The target is the bacterial protein D-alanine--poly(phosphoribitol) ligase subunit 2.

Target sequence: METLLKILAELRPDVDFEENKELVDSGELDSFDIVSLVGELCEAYEIQIGAEDIIPENFNSVEAIMALVKRLQED

Starting nanobody, numbered sequentially along its chain: QVQLQESGGGLVQAGDSLRLSCAASGRTLSINVMGWFRQAPGKEREFVAASGHVSFYDDSVKGRFTISRNNAKNTVYLQMNSLKPEDTAVYYCVARVRVRGRGGGLGPLVDYWGQGTQVTVSS

The predicted pose of the binder on its target:
Amino acid sequence: METLLKILAELRPDVDFEENKELVDSGELDSFDIVSLVGELCEAYEIQIGAEDIIPENFNSVEAIMALVKRLQED
Amino acid sequence: QVQLQESGGGLVQAGDSLRLSCAASGRTLSINVMGWFRQAPGKEREFVAASGHVSFYDDSVKGRFTISRNNAKNTVYLQMNSLKPEDTAVYYCVARVRVRGRGGGLGPLVDYWGQGTQVTVSS
């Protein structure tokens, strides 16, 4: 969790990730941000995230992002 | 500092293809992602495609546009096939770059934008 919050703060320090539960649906994170984030996550957690995983349900909140990471770590 | 140079824009007819290129120059460190945005007159700038660990496309261009990257040259390409009049816009290259921190370690991610290249698709 701490690693994820650090990555997010470095990516978009202007965004309050812990309060926003519609990061994608509100437009706070755009597709460019998400592709950037995916690269950081793959390196930090040693996982593989594919384009098929890039859906709003996986990125709308910190909790959703962490759940995606944990699911992919089990692979 | 990083500078981005776009090329490949122009005037074409519907159904034609164009290939855009964008080269990043300067004292670059690691490039996290490179991509393309576009802005048509009277509209907001919109995402087109990005190439990083994964490639991702806006739904409006999927199947017609292909993004690719030459990491050795810090260059991104956008192959634009089956062009439509609604693809008419200024296309901007963007690079999100990890810059060097104060102590020489990893610093923040910084976005650099090109000046844009005009793509015009006549019907």

All structures and effects on binding described here are computed predictions, not measurements.

The first design changes the nanobody's histidine 53 to alanine, phenylalanine 56 to tyrosine and leucine 109 to phenylalanine. It ranks level with the starting baseline. Ala53 trades target Gly39 and Cys42 for Val38, while Tyr56 keeps the packing against target Ser31, Val35 and Ile54. Phe109 reaches target Glu10, Leu11 and Glu40, but binder Arg96 stops packing on target Ser36.

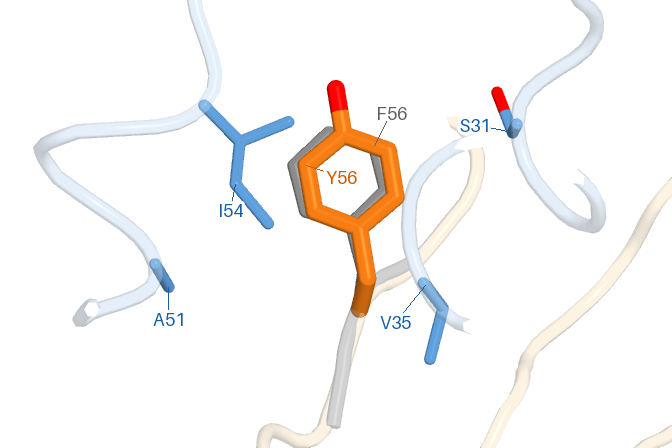
Phenylalanine 56 to tyrosine, with the old side chain gray, the new one orange and target Ser31, Val35, Ala51 and Ile54 blue. Dashes in these pictures mark polar contacts in a single prediction; some don't hold up in repeat predictions, and the text doesn't count them.

Changing valine 54 to tryptophan, phenylalanine 56 to tyrosine, arginine 96 to tryptophan and aspartate 111 to leucine ranks far lower. No reliable complex emerges. In the baseline, Arg96 in CDR3 forms a salt bridge with target Asp33, which tryptophan cannot supply, though the other replacements may also contribute.

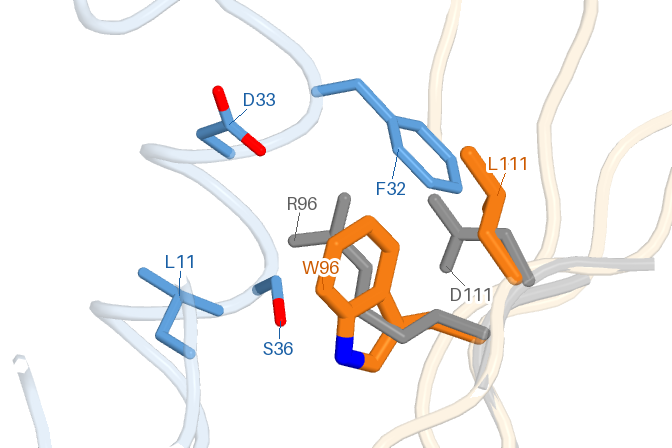
Arginine 96 to tryptophan and aspartate 111 to leucine, overlaid on the earlier pose near target Leu11, Phe32, Asp33 and Ser36.

On its own, histidine 53 to alanine leaves the ranking about the same. The histidine in CDR2 rests against target Gly39 and Cys42, whereas alanine only grazes them, suggesting that this packing adds little.

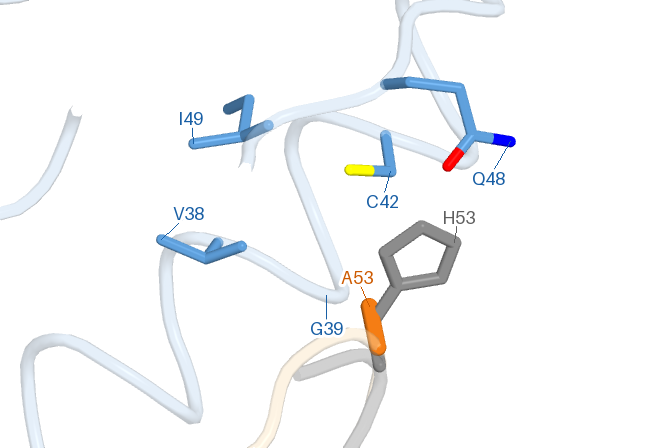
Histidine 53 to alanine near target Val38, Gly39 and Cys42.

With serine 55 to threonine, the design again ties the baseline. Either residue only brushes target Ala51, so the added methyl has little to meet. Neighboring binder Val54 picks up target Val35 without evident benefit.

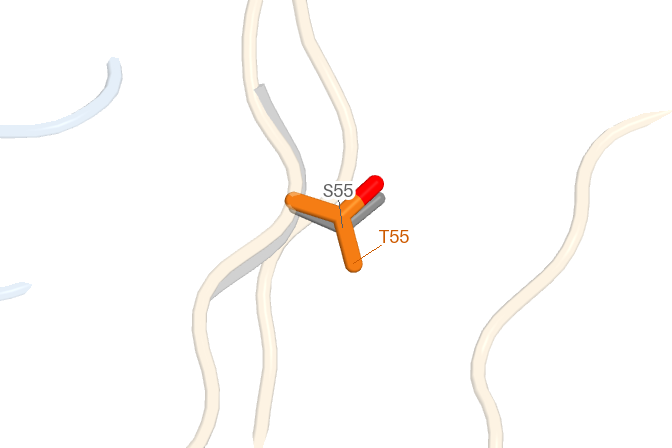
Serine 55 to threonine, with no target residue close enough to draw.

Alanine 50 to arginine ranks much worse, and the binding pose becomes uncertain. The small CDR2 alanine sits against target Phe32 and Val35. A long, charged side chain probably cannot fit this hydrophobic spot.

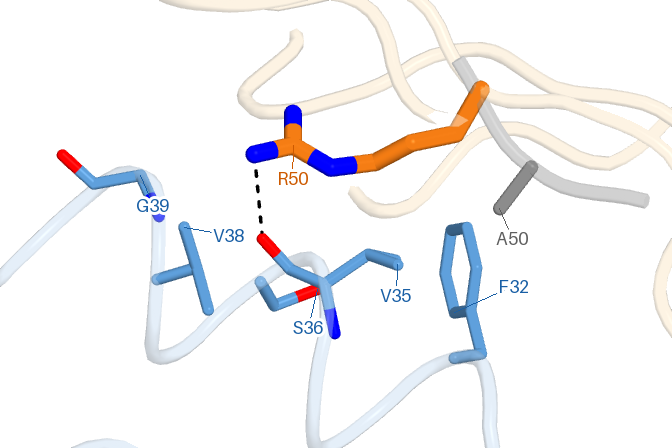
Alanine 50 to arginine near target Phe32, Val35 and Ser36.

Leucine 109 to phenylalanine, now alone, makes no real difference to the rank. The ring packs against target Glu10, Leu11 and Glu40, where leucine makes little contact. Binder Arg96 again loses its packing on target Ser36, which may offset the gain.

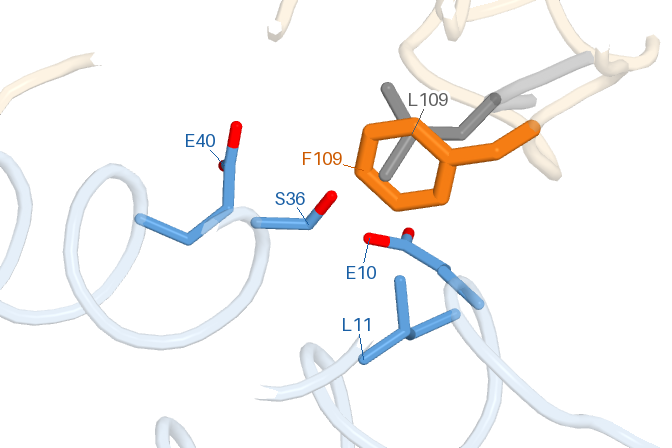
Leucine 109 to phenylalanine near target Glu10, Leu11, Ser36 and Glu40.

The next design combines asparagine 32 to lysine, phenylalanine 56 to tyrosine, valine 94 to arginine and leucine 109 to isoleucine, and ranks alongside the baseline. Lys32 exchanges hydrogen bonds to target Ser36 and Glu40 for a salt bridge with Glu40, and Arg94 pairs with target Asp30. However, binder Arg98 loses its own bridge to Glu40, and binder Phe47 slips off target Phe32. Gains and losses may cancel.

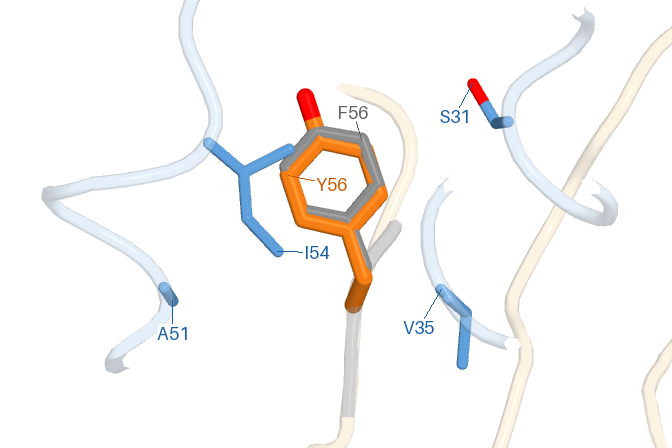
Phenylalanine 56 to tyrosine near target Ser31, Val35, Ala51 and Ile54.

Together, glycine 52 to serine, phenylalanine 56 to tyrosine and glycine 107 to tyrosine rank higher, and this design becomes the baseline. Where glycine hardly meets target Val35, Ser52 packs against it and hydrogen-bonds to its backbone. The backbone of Tyr107 forms a new hydrogen bond to target Glu10, while Tyr56 keeps the old contacts. The new bonds are plausible causes, but no replacement is isolated.

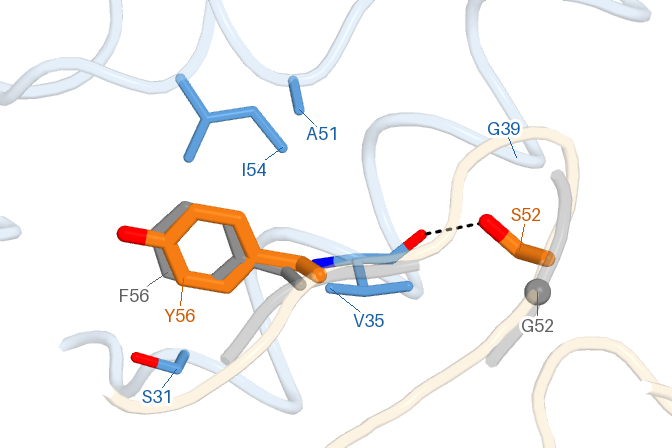
Phenylalanine 56 to tyrosine and glycine 52 to serine near target Ser31, Val35, Gly39 and Ile54.

Asparagine 32 to arginine ranks better still and is carried forward. This CDR1 position gives up hydrogen bonds to target Ser36 and Glu40 for salt bridges with Glu40 and Glu43. Arginine's broad, positively charged tip seems suited to these acids on adjacent helical turns, whereas the earlier lysine paired only with Glu40. Binder Leu109 also gains a backbone-to-backbone hydrogen bond with target Glu10.

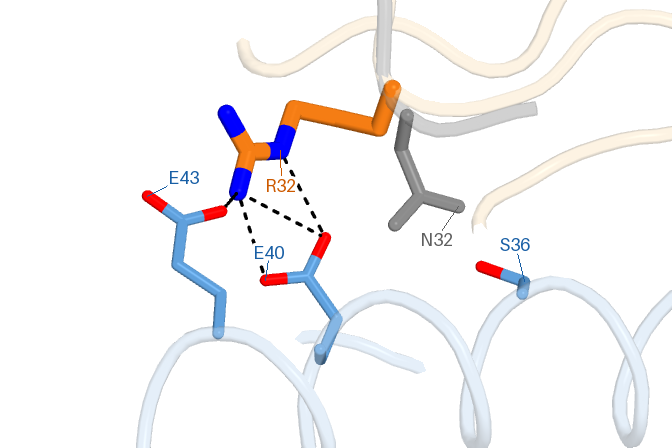
Asparagine 32 to arginine near target Ser36, Glu40 and Glu43.

The rank holds steady for leucine 109 to methionine, so leucine stays. Methionine keeps the backbone bond to target Glu10 and the packing on Leu11, and adds Glu40. A backbone bond needs no particular side chain, which may help explain the tolerance.

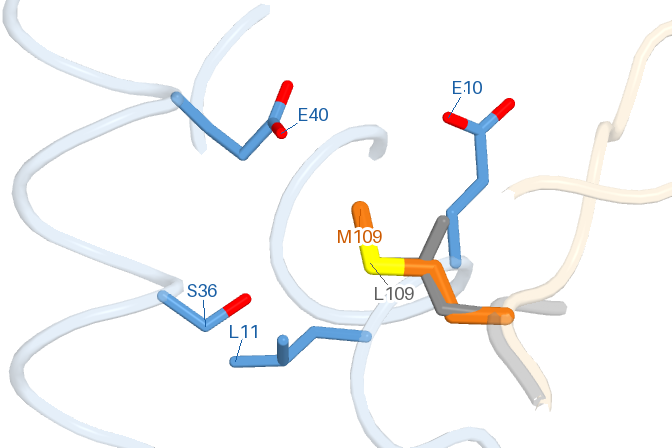
Leucine 109 to methionine near target Glu10, Leu11, Ser36 and Glu40.

A design with valine 33 to threonine, methionine 34 to tryptophan, proline 108 to valine and valine 110 to threonine ranks higher and takes over as the baseline. Thr33 keeps target Phe32 and Ser36 and adds Val35. Trp34 and Val108 scarcely reach the target, and Thr110 has no consistent contact. Pro108's packing on target Pro13 disappears, as does binder Arg98's bridge to target Glu40. The contacts do not clearly explain the improvement.

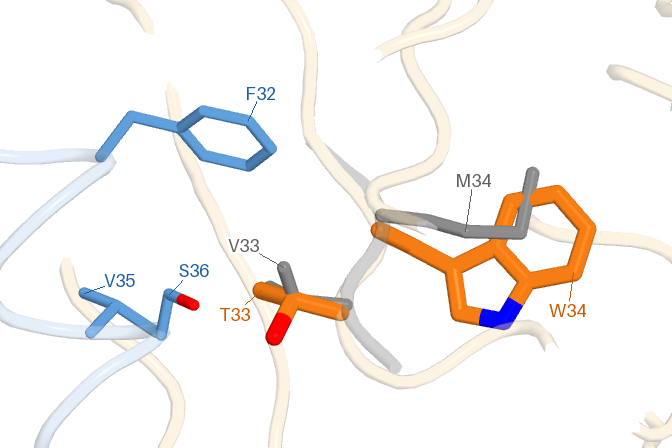
Valine 33 to threonine and methionine 34 to tryptophan near target Phe32, Val35 and Ser36.

Arginine 98 to histidine ranks lower. Although the arginine lies near the like charge of target Lys6, it forms a salt bridge with Glu10. Shorter and mostly neutral, histidine only skims target Glu10 and Glu40, so the lost bridge is the likely cost.

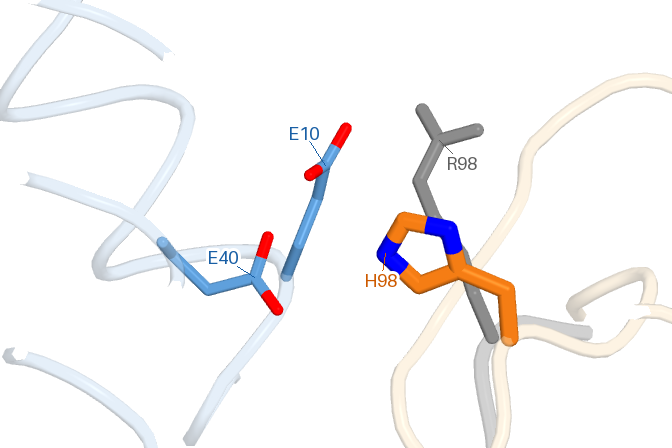
Arginine 98 to histidine near target Glu10 and Glu40.

Changing serine 51 to arginine, valine 54 to isoleucine and tyrosine 107 to proline also ranks worse. Ile54 keeps target Val38 but leaves Gly50 and Ala51 for the target's own Ile54. Positions 51 and 107 remain marginal to the interface. The shifted packing or altered loop shapes could be responsible.

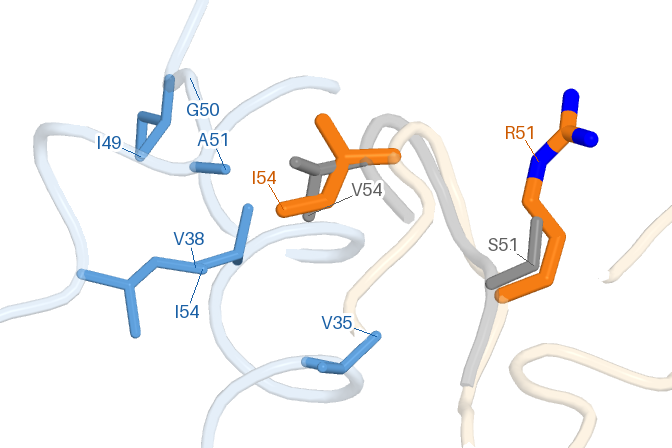
Valine 54 to isoleucine and serine 51 to arginine near target Val35, Val38, Gly50, Ala51 and Ile54.

Serine 52 to tryptophan, tyrosine 56 to phenylalanine and arginine 96 to methionine rank far below the baseline. Trp52 spreads over target Ser36, Gly39, Glu40 and Glu43 but loses the hydrogen bond to Val35. Met96 still meets target Phe32 and Ser36, yet gives up Leu11 and the Asp33 salt bridge. Phe56 keeps the same partners. Added bulk apparently cannot make up for the lost polar contacts.

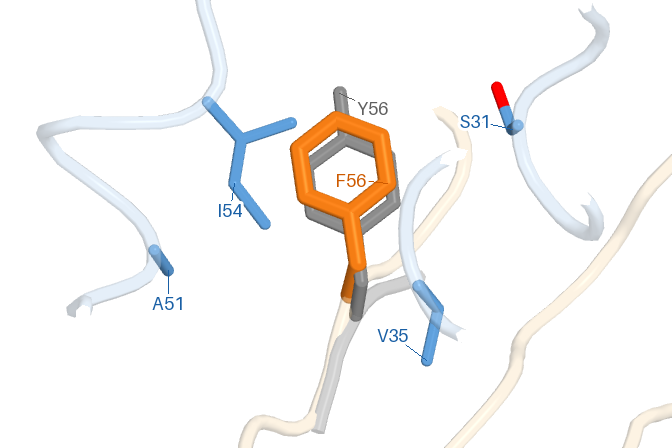
Tyrosine 56 to phenylalanine near target Ser31, Val35, Ala51 and Ile54.

Combining serine 52 to asparagine, valine 94 to threonine, arginine 96 to phenylalanine and leucine 109 to tyrosine gives a much lower rank. No dependable pose is found. The charge facing target Asp33 is again missing, and a polar group replaces part of the valine beside target Phe32. Either could matter.

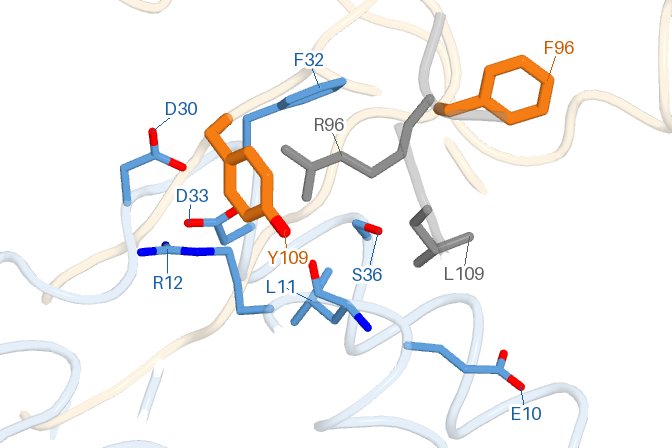
Arginine 96 to phenylalanine and leucine 109 to tyrosine, overlaid on the earlier pose near target Glu10, Leu11, Phe32 and Asp33.

With glycine 35 to isoleucine, tyrosine 56 to serine and arginine 96 to tyrosine, the design ranks far worse. Its placement is too uncertain to read contacts from. Isoleucine may crowd target Phe32, serine lacks the ring that covers target Val35 and Ile54, and tyrosine cannot form the salt bridge with target Asp33.

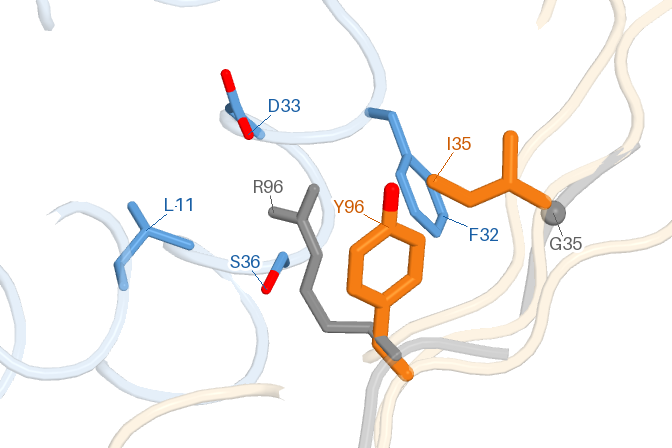
Arginine 96 to tyrosine and glycine 35 to isoleucine, overlaid on the earlier pose near target Leu11, Phe32, Asp33 and Ser36.

Arginine 32 to tryptophan, serine 51 to alanine and serine 52 to threonine together rank much lower. Trp32 lies along target Ser36, Gly39, Glu40 and Glu43 and bonds to the Ser36 backbone, but forfeits the Glu40 salt bridge. Thr52 packs on target Val35 without serine's hydrogen bond, and binder Arg96 loses target Leu11. These losses seem to outweigh the new contacts.

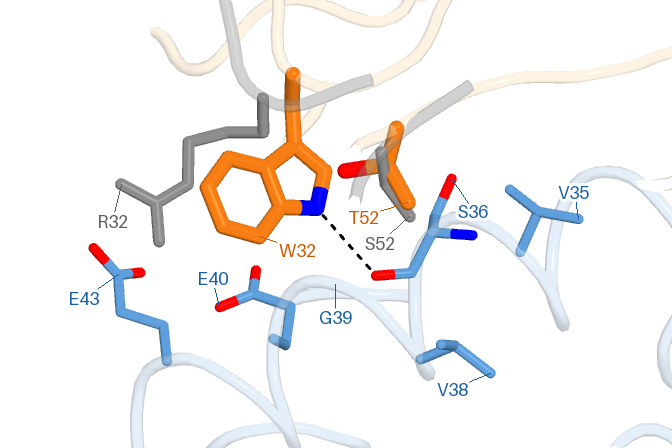
Arginine 32 to tryptophan and serine 52 to threonine near target Val35, Ser36, Gly39, Glu40 and Glu43.

The rank drops sharply for glycine 35 to serine, valine 54 to threonine, serine 55 to arginine and leucine 109 to asparagine. No convincing complex forms. Polar groups replace hydrophobic ones facing target Val38, Ala51 and Leu11, which may weaken packing, but the cause cannot be singled out.

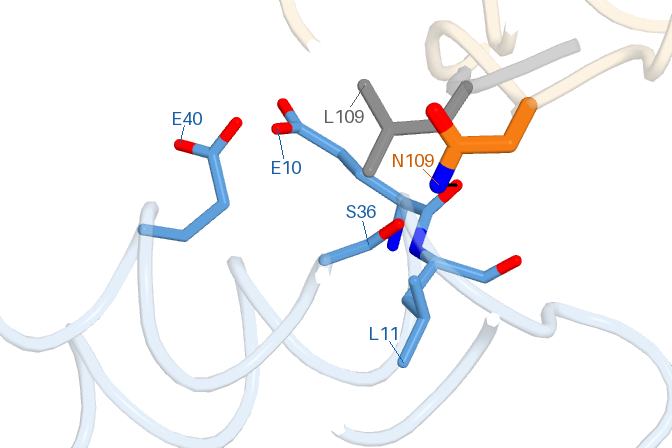
Leucine 109 to asparagine near target Glu10, Leu11, Ser36 and Glu40.

Glycine 35 to serine, serine 51 to asparagine, arginine 98 to isoleucine and tyrosine 107 to phenylalanine likewise rank far lower. Ser35 presses against target Phe32 while binder Phe47 and Ala50 lose it, suggesting that even a small side chain disturbs the fit. Ile98 also abandons the salt bridge with target Glu10.

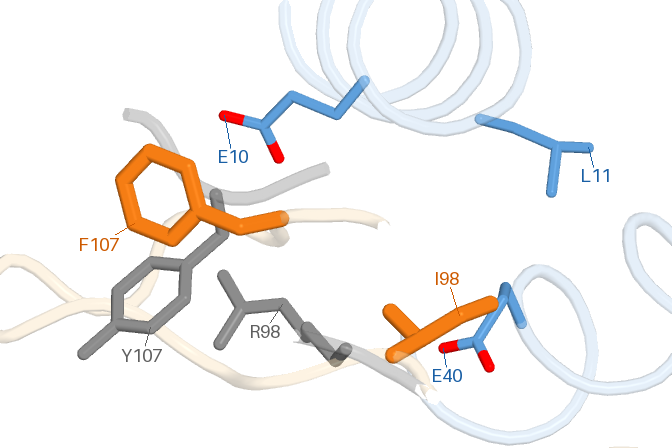
Arginine 98 to isoleucine and tyrosine 107 to phenylalanine near target Glu10, Leu11 and Glu40.

The best design is the baseline carrying Arg32, Thr33, Trp34, Ser52, Tyr56, Tyr107, Val108 and Thr110. It ranks far higher than the start, with a confidently predicted interface.

Final sequence: QVQLQESGGGLVQAGDSLRLSCAASGRTLSIRTWGWFRQAPGKEREFVAASSHVSYYDDSVKGRFTISRNNAKNTVYLQMNSLKPEDTAVYYCVARVRVRGRGGGLYVLTDYWGQGTQVTVSS

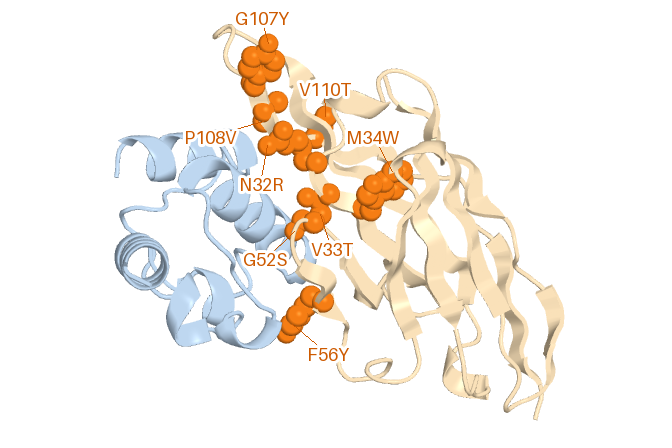
The final complex, with the target pale blue, the binder pale orange and side chains that differ from the start as orange spheres.

The predictions favor a close hydrophobic fit around target Phe32 and Val35. Binder Thr33, Phe37, Phe47, Ala50 and Val94 surround Phe32, while an aromatic residue at position 56 covers target Ser31, Val35 and Ile54, and binder Val54 meets target Val38 and Ala51. Position 50 should stay small, and glycine at 35 and serine at 52 look safest, although neither position is tested alone.

Around this core, the predictions favor binder arginines facing the target's acids: Arg32 with Glu40, Arg96 with Asp33 and Arg98 with Glu10. Positions 32 and 98 have support from single replacements. Every design lacking Arg96 ranks far lower, though each carries other changes. Position 53 tolerates alanine, 55 threonine, and 109 several hydrophobic side chains. The changes to avoid are crowding target Phe32 and trading salt bridges or the hydrogen bond to target Val35 for bulk.